# Designing an antibody Fv against YjcQ

The target is the YjcQ protein from Lachnospiraceae, possibly just one domain of it: MEDLTREQQRFATTLYKIYLQNRDNSVKNPASLGDAPELQKDHFPEYDCDKITALCSALRDRGYLTYSNYDNIATIICLTDKTIIYMENRFVNGLKDVVTFLTKFI

The starting Fv, with heavy (HC) and light (LC) chains each numbered sequentially: VH: EVQLVQSGAEVKKPGESLRISCKGSGYTFTSYWTEWVRQMPGKGLEWMGDIGIHSSKINYSPSFQGHVTISADKSISTAYLQWSSLKASDTAMYYCARLDLDGSLAFLYWGQGTLVTVSS VL: DIVMTQTPLSLPVTPGEPASISCKSSQSLVNSDSGINFLTWYLQKPGQSPQLLIYWASNRASGVPDRFSGSGSGTDFTLKISRVEAEDVGVYYCQNLLSNPYTFGQGTKLEIK

Every structure and binding change here is a computer prediction rather than an experimental observation.

## The heavy chain loops and CDR-L1

Q: What does HC Asp50→Leu do in CDR-H2?

A: Predicted binding is essentially unchanged, and the working design stays. Asp50 forms a salt bridge with the target's Lys96, which leucine cannot do. The Fv adopts a different pose, with Leu50 against target Tyr70 and Asp71, so the tie compares two separate ways of docking.

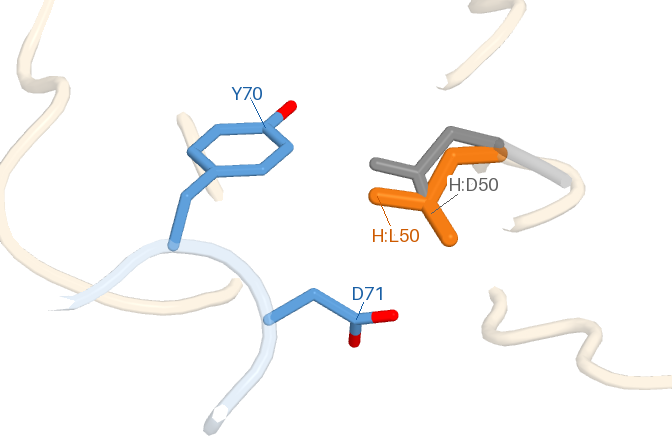
HC Asp50→Leu by target Tyr70 and Asp71, with the old side chain gray (overlaid on the new pose), the new one orange and the target blue. These views use one predicted model apiece and draw its polar contacts as dashes; some don't hold up in repeat predictions, and the text doesn't count them.

Q: How does HC Leu101→Tyr fare in CDR-H3?

A: Predicted binding is greatly reduced. Leu101 rests against Leu95 and Lys96 on a target helix, while the tyrosine variant has no reliable pose. The larger, rigid ring may not fit there.

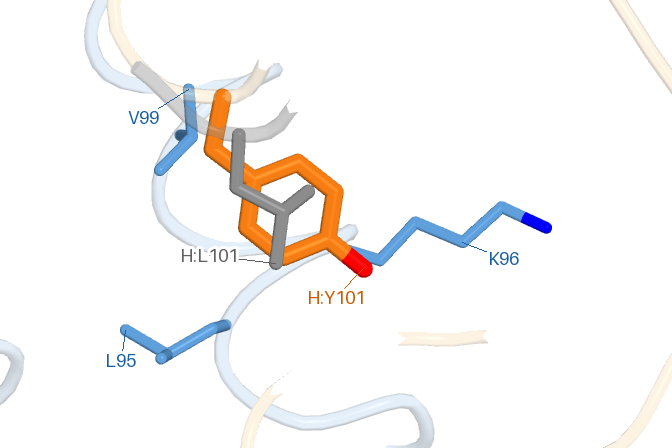
HC Leu101→Tyr with target Leu95, Lys96 and Val99.

Q: What about LC Asn31→Gln in CDR-L1?

A: It is a poorer predicted binder. Asn31 only grazes the target's Thr100, whereas the longer glutamine hydrogen bonds to Thr103. Despite small gains elsewhere, LC Asp33 loses its salt bridge to target Arg90, LC Ser34 its bond to Thr103, and LC Phe38 its packing on Thr100. The new bond seems to come at its neighbors' expense.

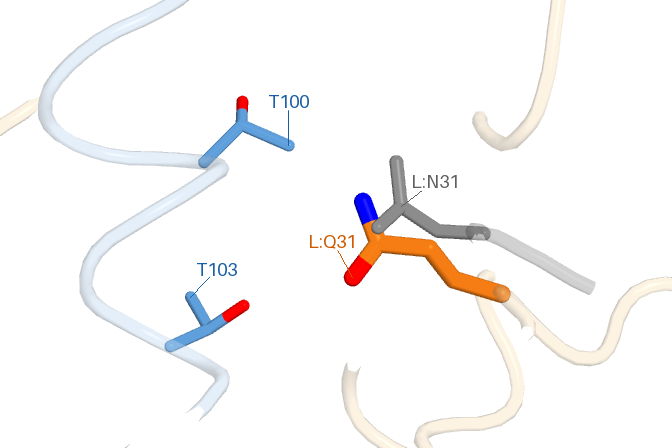
LC Asn31→Gln with target Thr100 and Thr103.

Q: Nearby, what comes of LC Asp33→Trp?

A: Predicted binding is much weaker. Asp33 pairs with the target's Arg90 and leans on Phe101; with tryptophan, no dependable pose emerges. Losing the charge and adding bulk could both contribute.

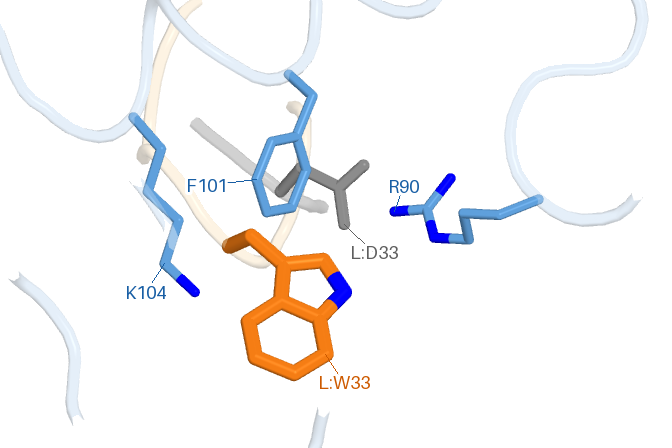
LC Asp33→Trp, overlaid on the earlier pose, with target Arg90, Phe101 and Lys104.

Q: And HC Thr30→Asn in CDR-H1?

A: Predicted binding is about the same, so the mutation is not kept. Thr30 hydrogen bonds to the backbone of target Asp24, which asparagine merely brushes. New contacts, from HC His54 to target Arg23 and HC Lys57 to target Asn93, may compensate.

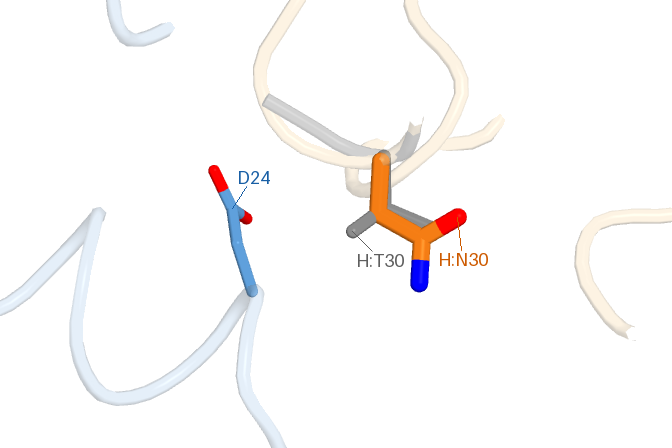
HC Thr30→Asn with target Asp24.

## Around the helix at Val99 and Thr100

Q: What happens with HC Leu101→Tyr + HC Leu105→Val + LC Phe38→Leu?

A: This is a far poorer predicted binder, with no trustworthy pose. The original side chains cover the target's Leu95, Lys96, Val99 and Thr100. Tyr101 alone already causes a large drop, so this step says little about the other two mutations.

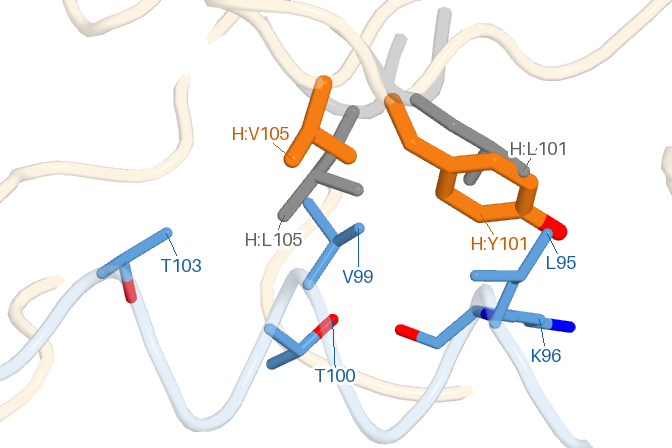
HC Leu101→Tyr and HC Leu105→Val along the target helix from Leu95 to Thr103.

Q: How about HC Leu105→Asn + LC Asn31→Gln + LC Phe38→Met?

A: Predicted binding falls sharply, and docking is uncertain. Leu105 covers target Val99 and Thr100, a largely nonpolar patch that probably suits asparagine poorly. But Gln31 is unfavorable alone and Phe38 changes too, so the blame cannot be divided.

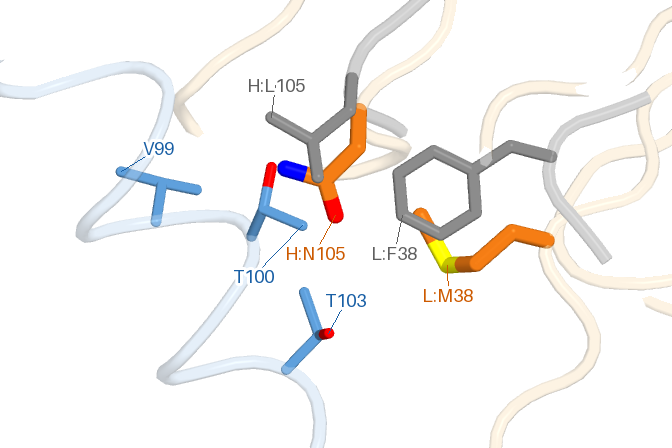
HC Leu105→Asn and LC Phe38→Met with target Val99, Thr100 and Thr103.

Q: What does HC Leu105→Pro do by itself?

A: Predicted binding is greatly reduced, and no clear pose remains. Proline lacks leucine's reach toward target Val99 and Thr100, and its constrained backbone may also distort CDR-H3.

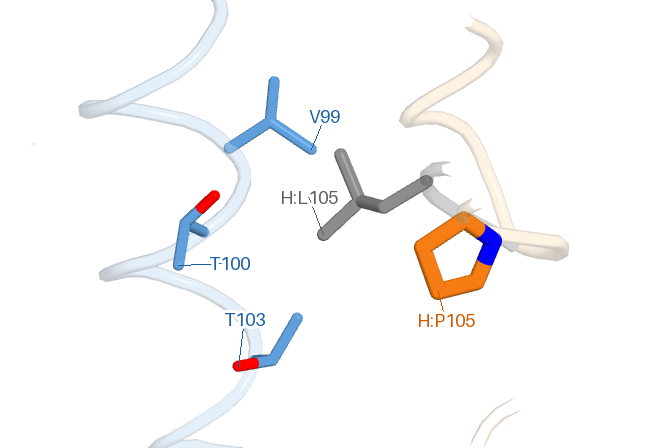
HC Leu105→Pro, overlaid on the earlier pose, with target Val99, Thr100 and Thr103.

Q: And LC Phe38→Met by itself?

A: Predicted binding is weaker. The phenylalanine ring lies against the target's Thr100, while methionine makes no lasting contact. Both are hydrophobic, so the flat, rigid shape appears to matter.

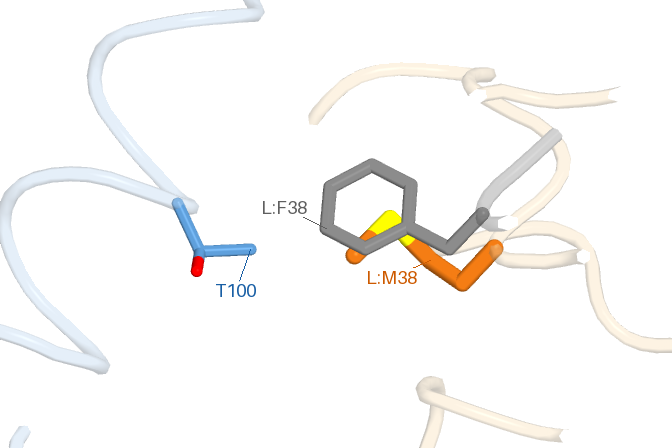
LC Phe38→Met with target Thr100.

## The Lys96 site and the surrounding loops

Q: What follows from HC Ser31→Lys + HC Asp50→Ile + LC Ser34→Ile?

A: Predicted binding is much weaker, with no settled pose. Ser31 only skims the target, but the isoleucines cannot supply Asp50's salt bridge to target Lys96 or Ser34's side-chain hydrogen bond to Thr103. No single cause can be isolated.

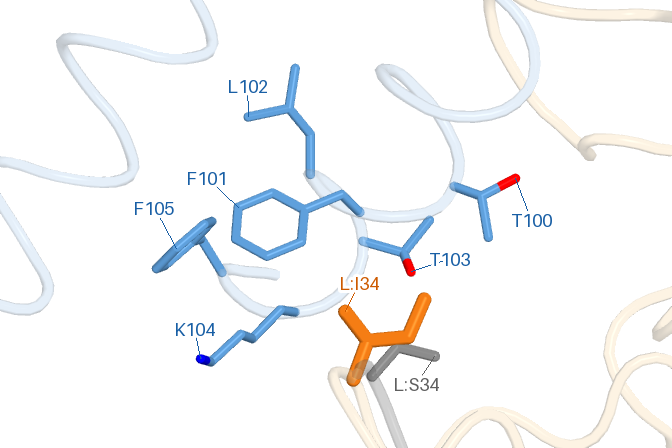
LC Ser34→Ile, overlaid on the earlier pose, beside target residues Thr100 to Phe105.

Q: What about HC Asp50→Ala + HC Lys57→Gly + LC Tyr102→Phe?

A: The result is a much poorer predicted binder that does not dock convincingly. Lys57 lightly touches target Val92 and Asn93, while Asp50's carboxylate and Tyr102's hydroxyl both engage Lys96. Stripping that lysine of both polar partners is a plausible cause.

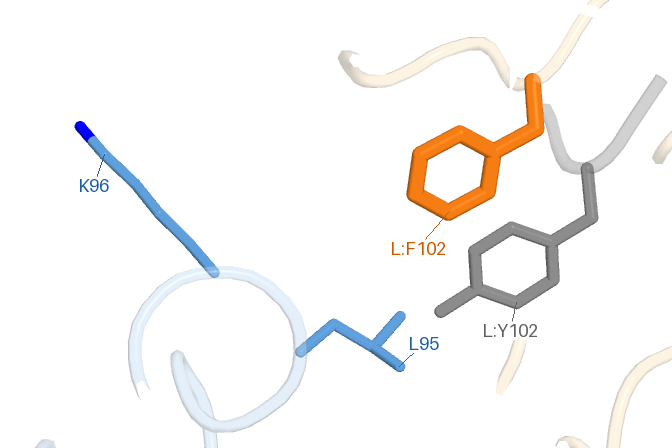
LC Tyr102→Phe with target Leu95 and Lys96.

Q: How does HC Phe29→Ser fare in CDR-H1?

A: Predicted binding is improved, and this becomes the working design. Neither side chain steadily touches the target. Elsewhere, HC Asn59 gains a hydrogen bond to target Asn93, and HC Leu101 slips off Lys96. Phenylalanine here usually anchors the loop internally, so serine may let it resettle, though the contacts do not establish this.

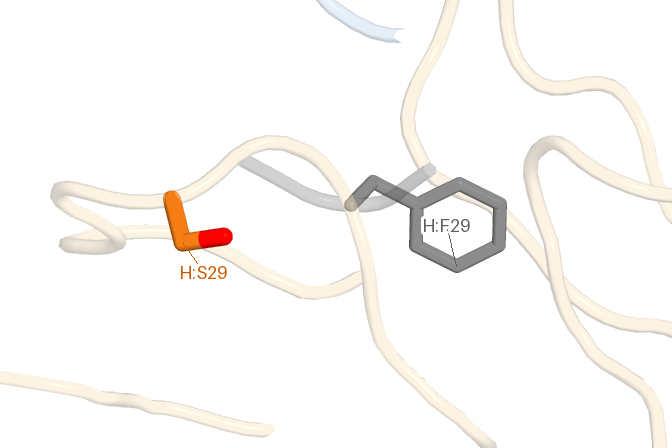
HC Phe29→Ser, with the old binder overlaid on the new pose and no target residue close enough to draw.

Q: On that background, what does HC Ser31→Gln + HC Leu101→Ile + LC Ser34→Asp do?

A: Predicted binding drops steeply, leaving no credible pose. In the working design, Ser31 hydrogen bonds to target Asp24, Leu101 touches Leu95, and Ser34 sits against Thr103. Added length, altered branching or new charge could each disturb these fits.

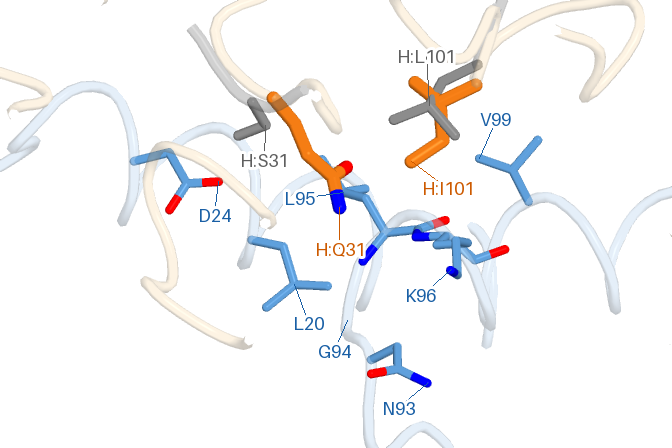
HC Ser31→Gln and HC Leu101→Ile, overlaid on the earlier pose, with target residues including Asp24, Leu95 and Lys96.

Q: What comes of HC Thr34→Ile + HC His54→Gly + LC Asp33→Glu?

A: Predicted binding is stronger, and all three mutations join the working design. HC position 34 makes no steady target contact either way. Glu33 keeps the salt bridge to target Arg90 and the contact with Phe101, while Gly54 gives up most of histidine's packing on Asp24.

HC Ser31 trades target Asp24 for a hydrogen bond to Asn25, which the HC Thr30 backbone also engages, and HC Lys57 bonds to the backbone of target Val92. Removing histidine may make room for this, but the credit belongs to the set.

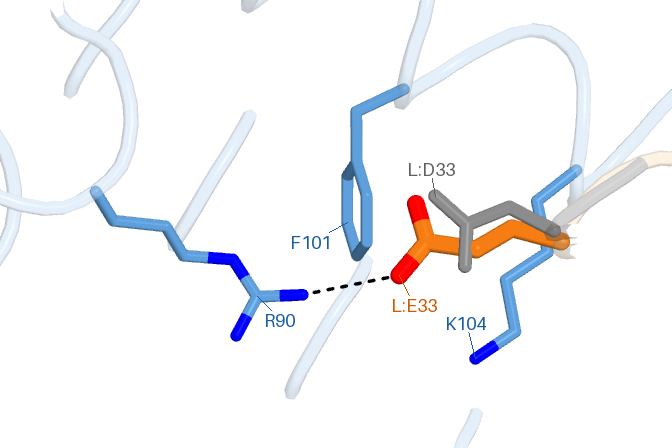
LC Asp33→Glu with target Arg90, Phe101 and Lys104.

Q: What happens with HC Ser29→Gly + HC Thr30→Gln + HC Asn59→Gly?

A: Predicted binding is greatly reduced. By now Ser29 and Thr30 hydrogen bond to target Asn25, Thr30 also to the Asp24 backbone, and Asn59 to Asn93. In the variant's different pose, Gly29 and Gln30 hold no steady contact and Gly59 just grazes target Asp71. These short polar side chains probably help position the Fv together.

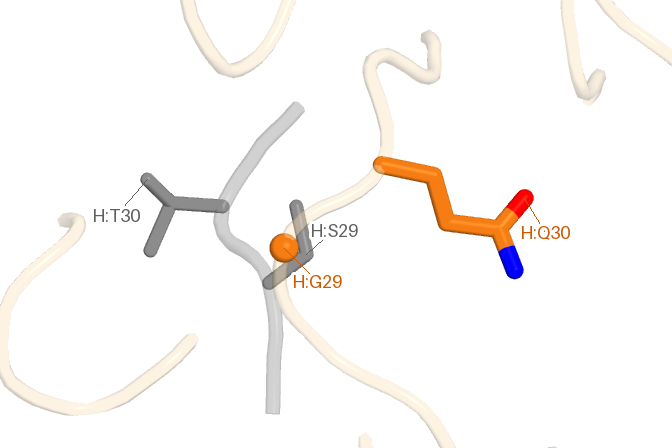
HC Thr30→Gln and HC Ser29→Gly, with the old binder overlaid on the new pose and no target residue near enough to draw.

Q: Back in CDR-H2, how does HC Asp50→Pro fare?

A: It is a far poorer predicted binder, with no reliable pose. The salt bridge to target Lys96 is impossible, but leucine also removed it and tied with an earlier design by docking elsewhere. Proline may additionally strain the β-strand here.

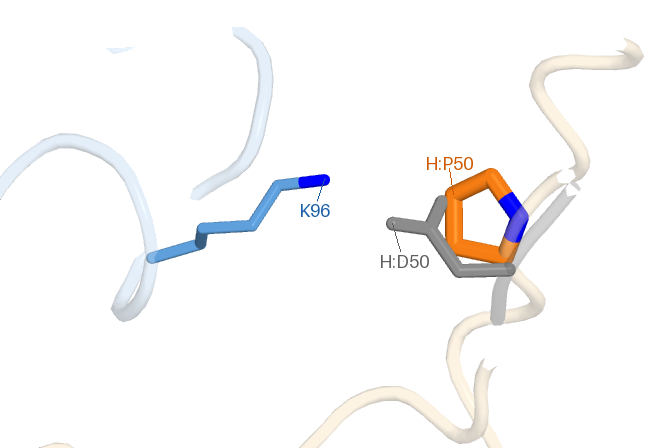
HC Asp50→Pro, overlaid on the earlier pose, with target Lys96.

Q: What does LC Ser34→Trp do in CDR-L1?

A: Predicted binding is much weaker. Serine sits against target Thr103, whereas tryptophan packs on Thr100 and Lys104, and the pose shifts. Across the interface, HC Thr30 loses a hydrogen bond to target Asn25, and framework HC Lys74 loses its bonds to Asp24 and Ser26. The bulky ring seems to lever the Fv out of position.

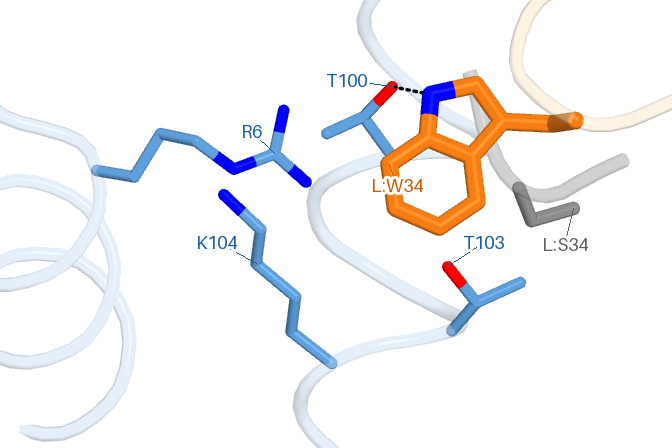
LC Ser34→Trp with target Arg6, Thr100, Thr103 and Lys104.

Q: And HC Gly54→Ser + HC Leu105→Ile + LC Tyr102→Pro?

A: Predicted binding is sharply reduced, and the pose is unresolved. Serine adds a side chain near target Asp24, isoleucine reshapes the surface facing Val99 and Thr100, and proline removes the hydroxyl that bonds to Lys96. Their effects cannot be separated.

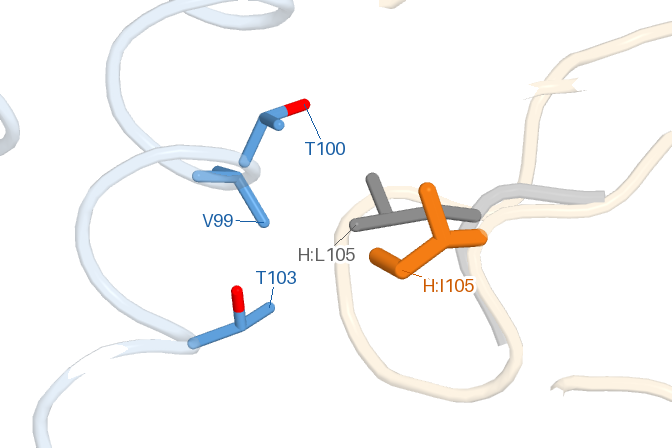
HC Leu105→Ile, overlaid on the earlier pose, with target Val99, Thr100 and Thr103.

## The whole interface

The best design carries HC Phe29→Ser + HC Thr34→Ile + HC His54→Gly + LC Asp33→Glu. Its predicted binding is far stronger than the starting design's, and its interface is modelled with confidence.

Its sequence is: VH: EVQLVQSGAEVKKPGESLRISCKGSGYTSTSYWIEWVRQMPGKGLEWMGDIGIGSSKINYSPSFQGHVTISADKSISTAYLQWSSLKASDTAMYYCARLDLDGSLAFLYWGQGTLVTVSS VL: DIVMTQTPLSLPVTPGEPASISCKSSQSLVNSESGINFLTWYLQKPGQSPQLLIYWASNRASGVPDRFSGSGSGTDFTLKISRVEAEDVGVYYCQNLLSNPYTFGQGTKLEIK

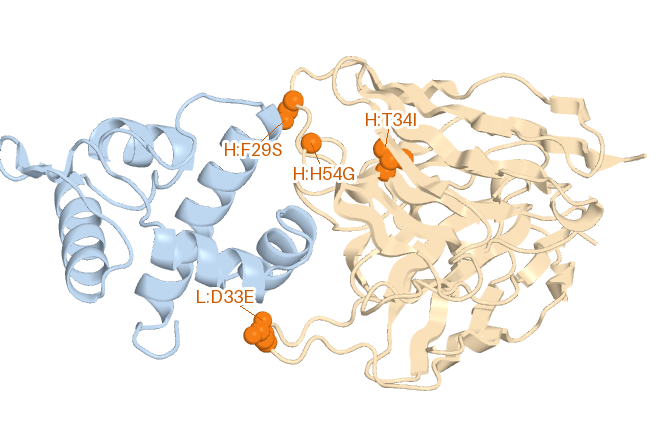
The final complex, with the target pale blue, the binder pale orange and the mutated side chains as orange spheres.

The predictions favor a close, largely hydrophobic fit along the target helix from Leu95 to Thr103, with leucines at HC 101 and 105 and an aromatic ring at LC 38. HC Trp33, HC Leu99, LC Ile36 and LC Trp56 also pack here, though they are untested. In this pose, target Lys96 pairs with HC Asp50 and LC Tyr102, and target Arg90 suits an acidic residue at LC 33.

At the edge, the predictions favor short polar side chains at HC 29 to 31 for target Asp24 and Asn25, supported by HC Lys74, with HC Lys57 and Asn59 holding the target's Val92–Asn93 loop. They disfavor bulky rings at HC 101, LC 33 and LC 34, proline at HC 50 or 105, and mutations that gain a local contact while displacing established ones.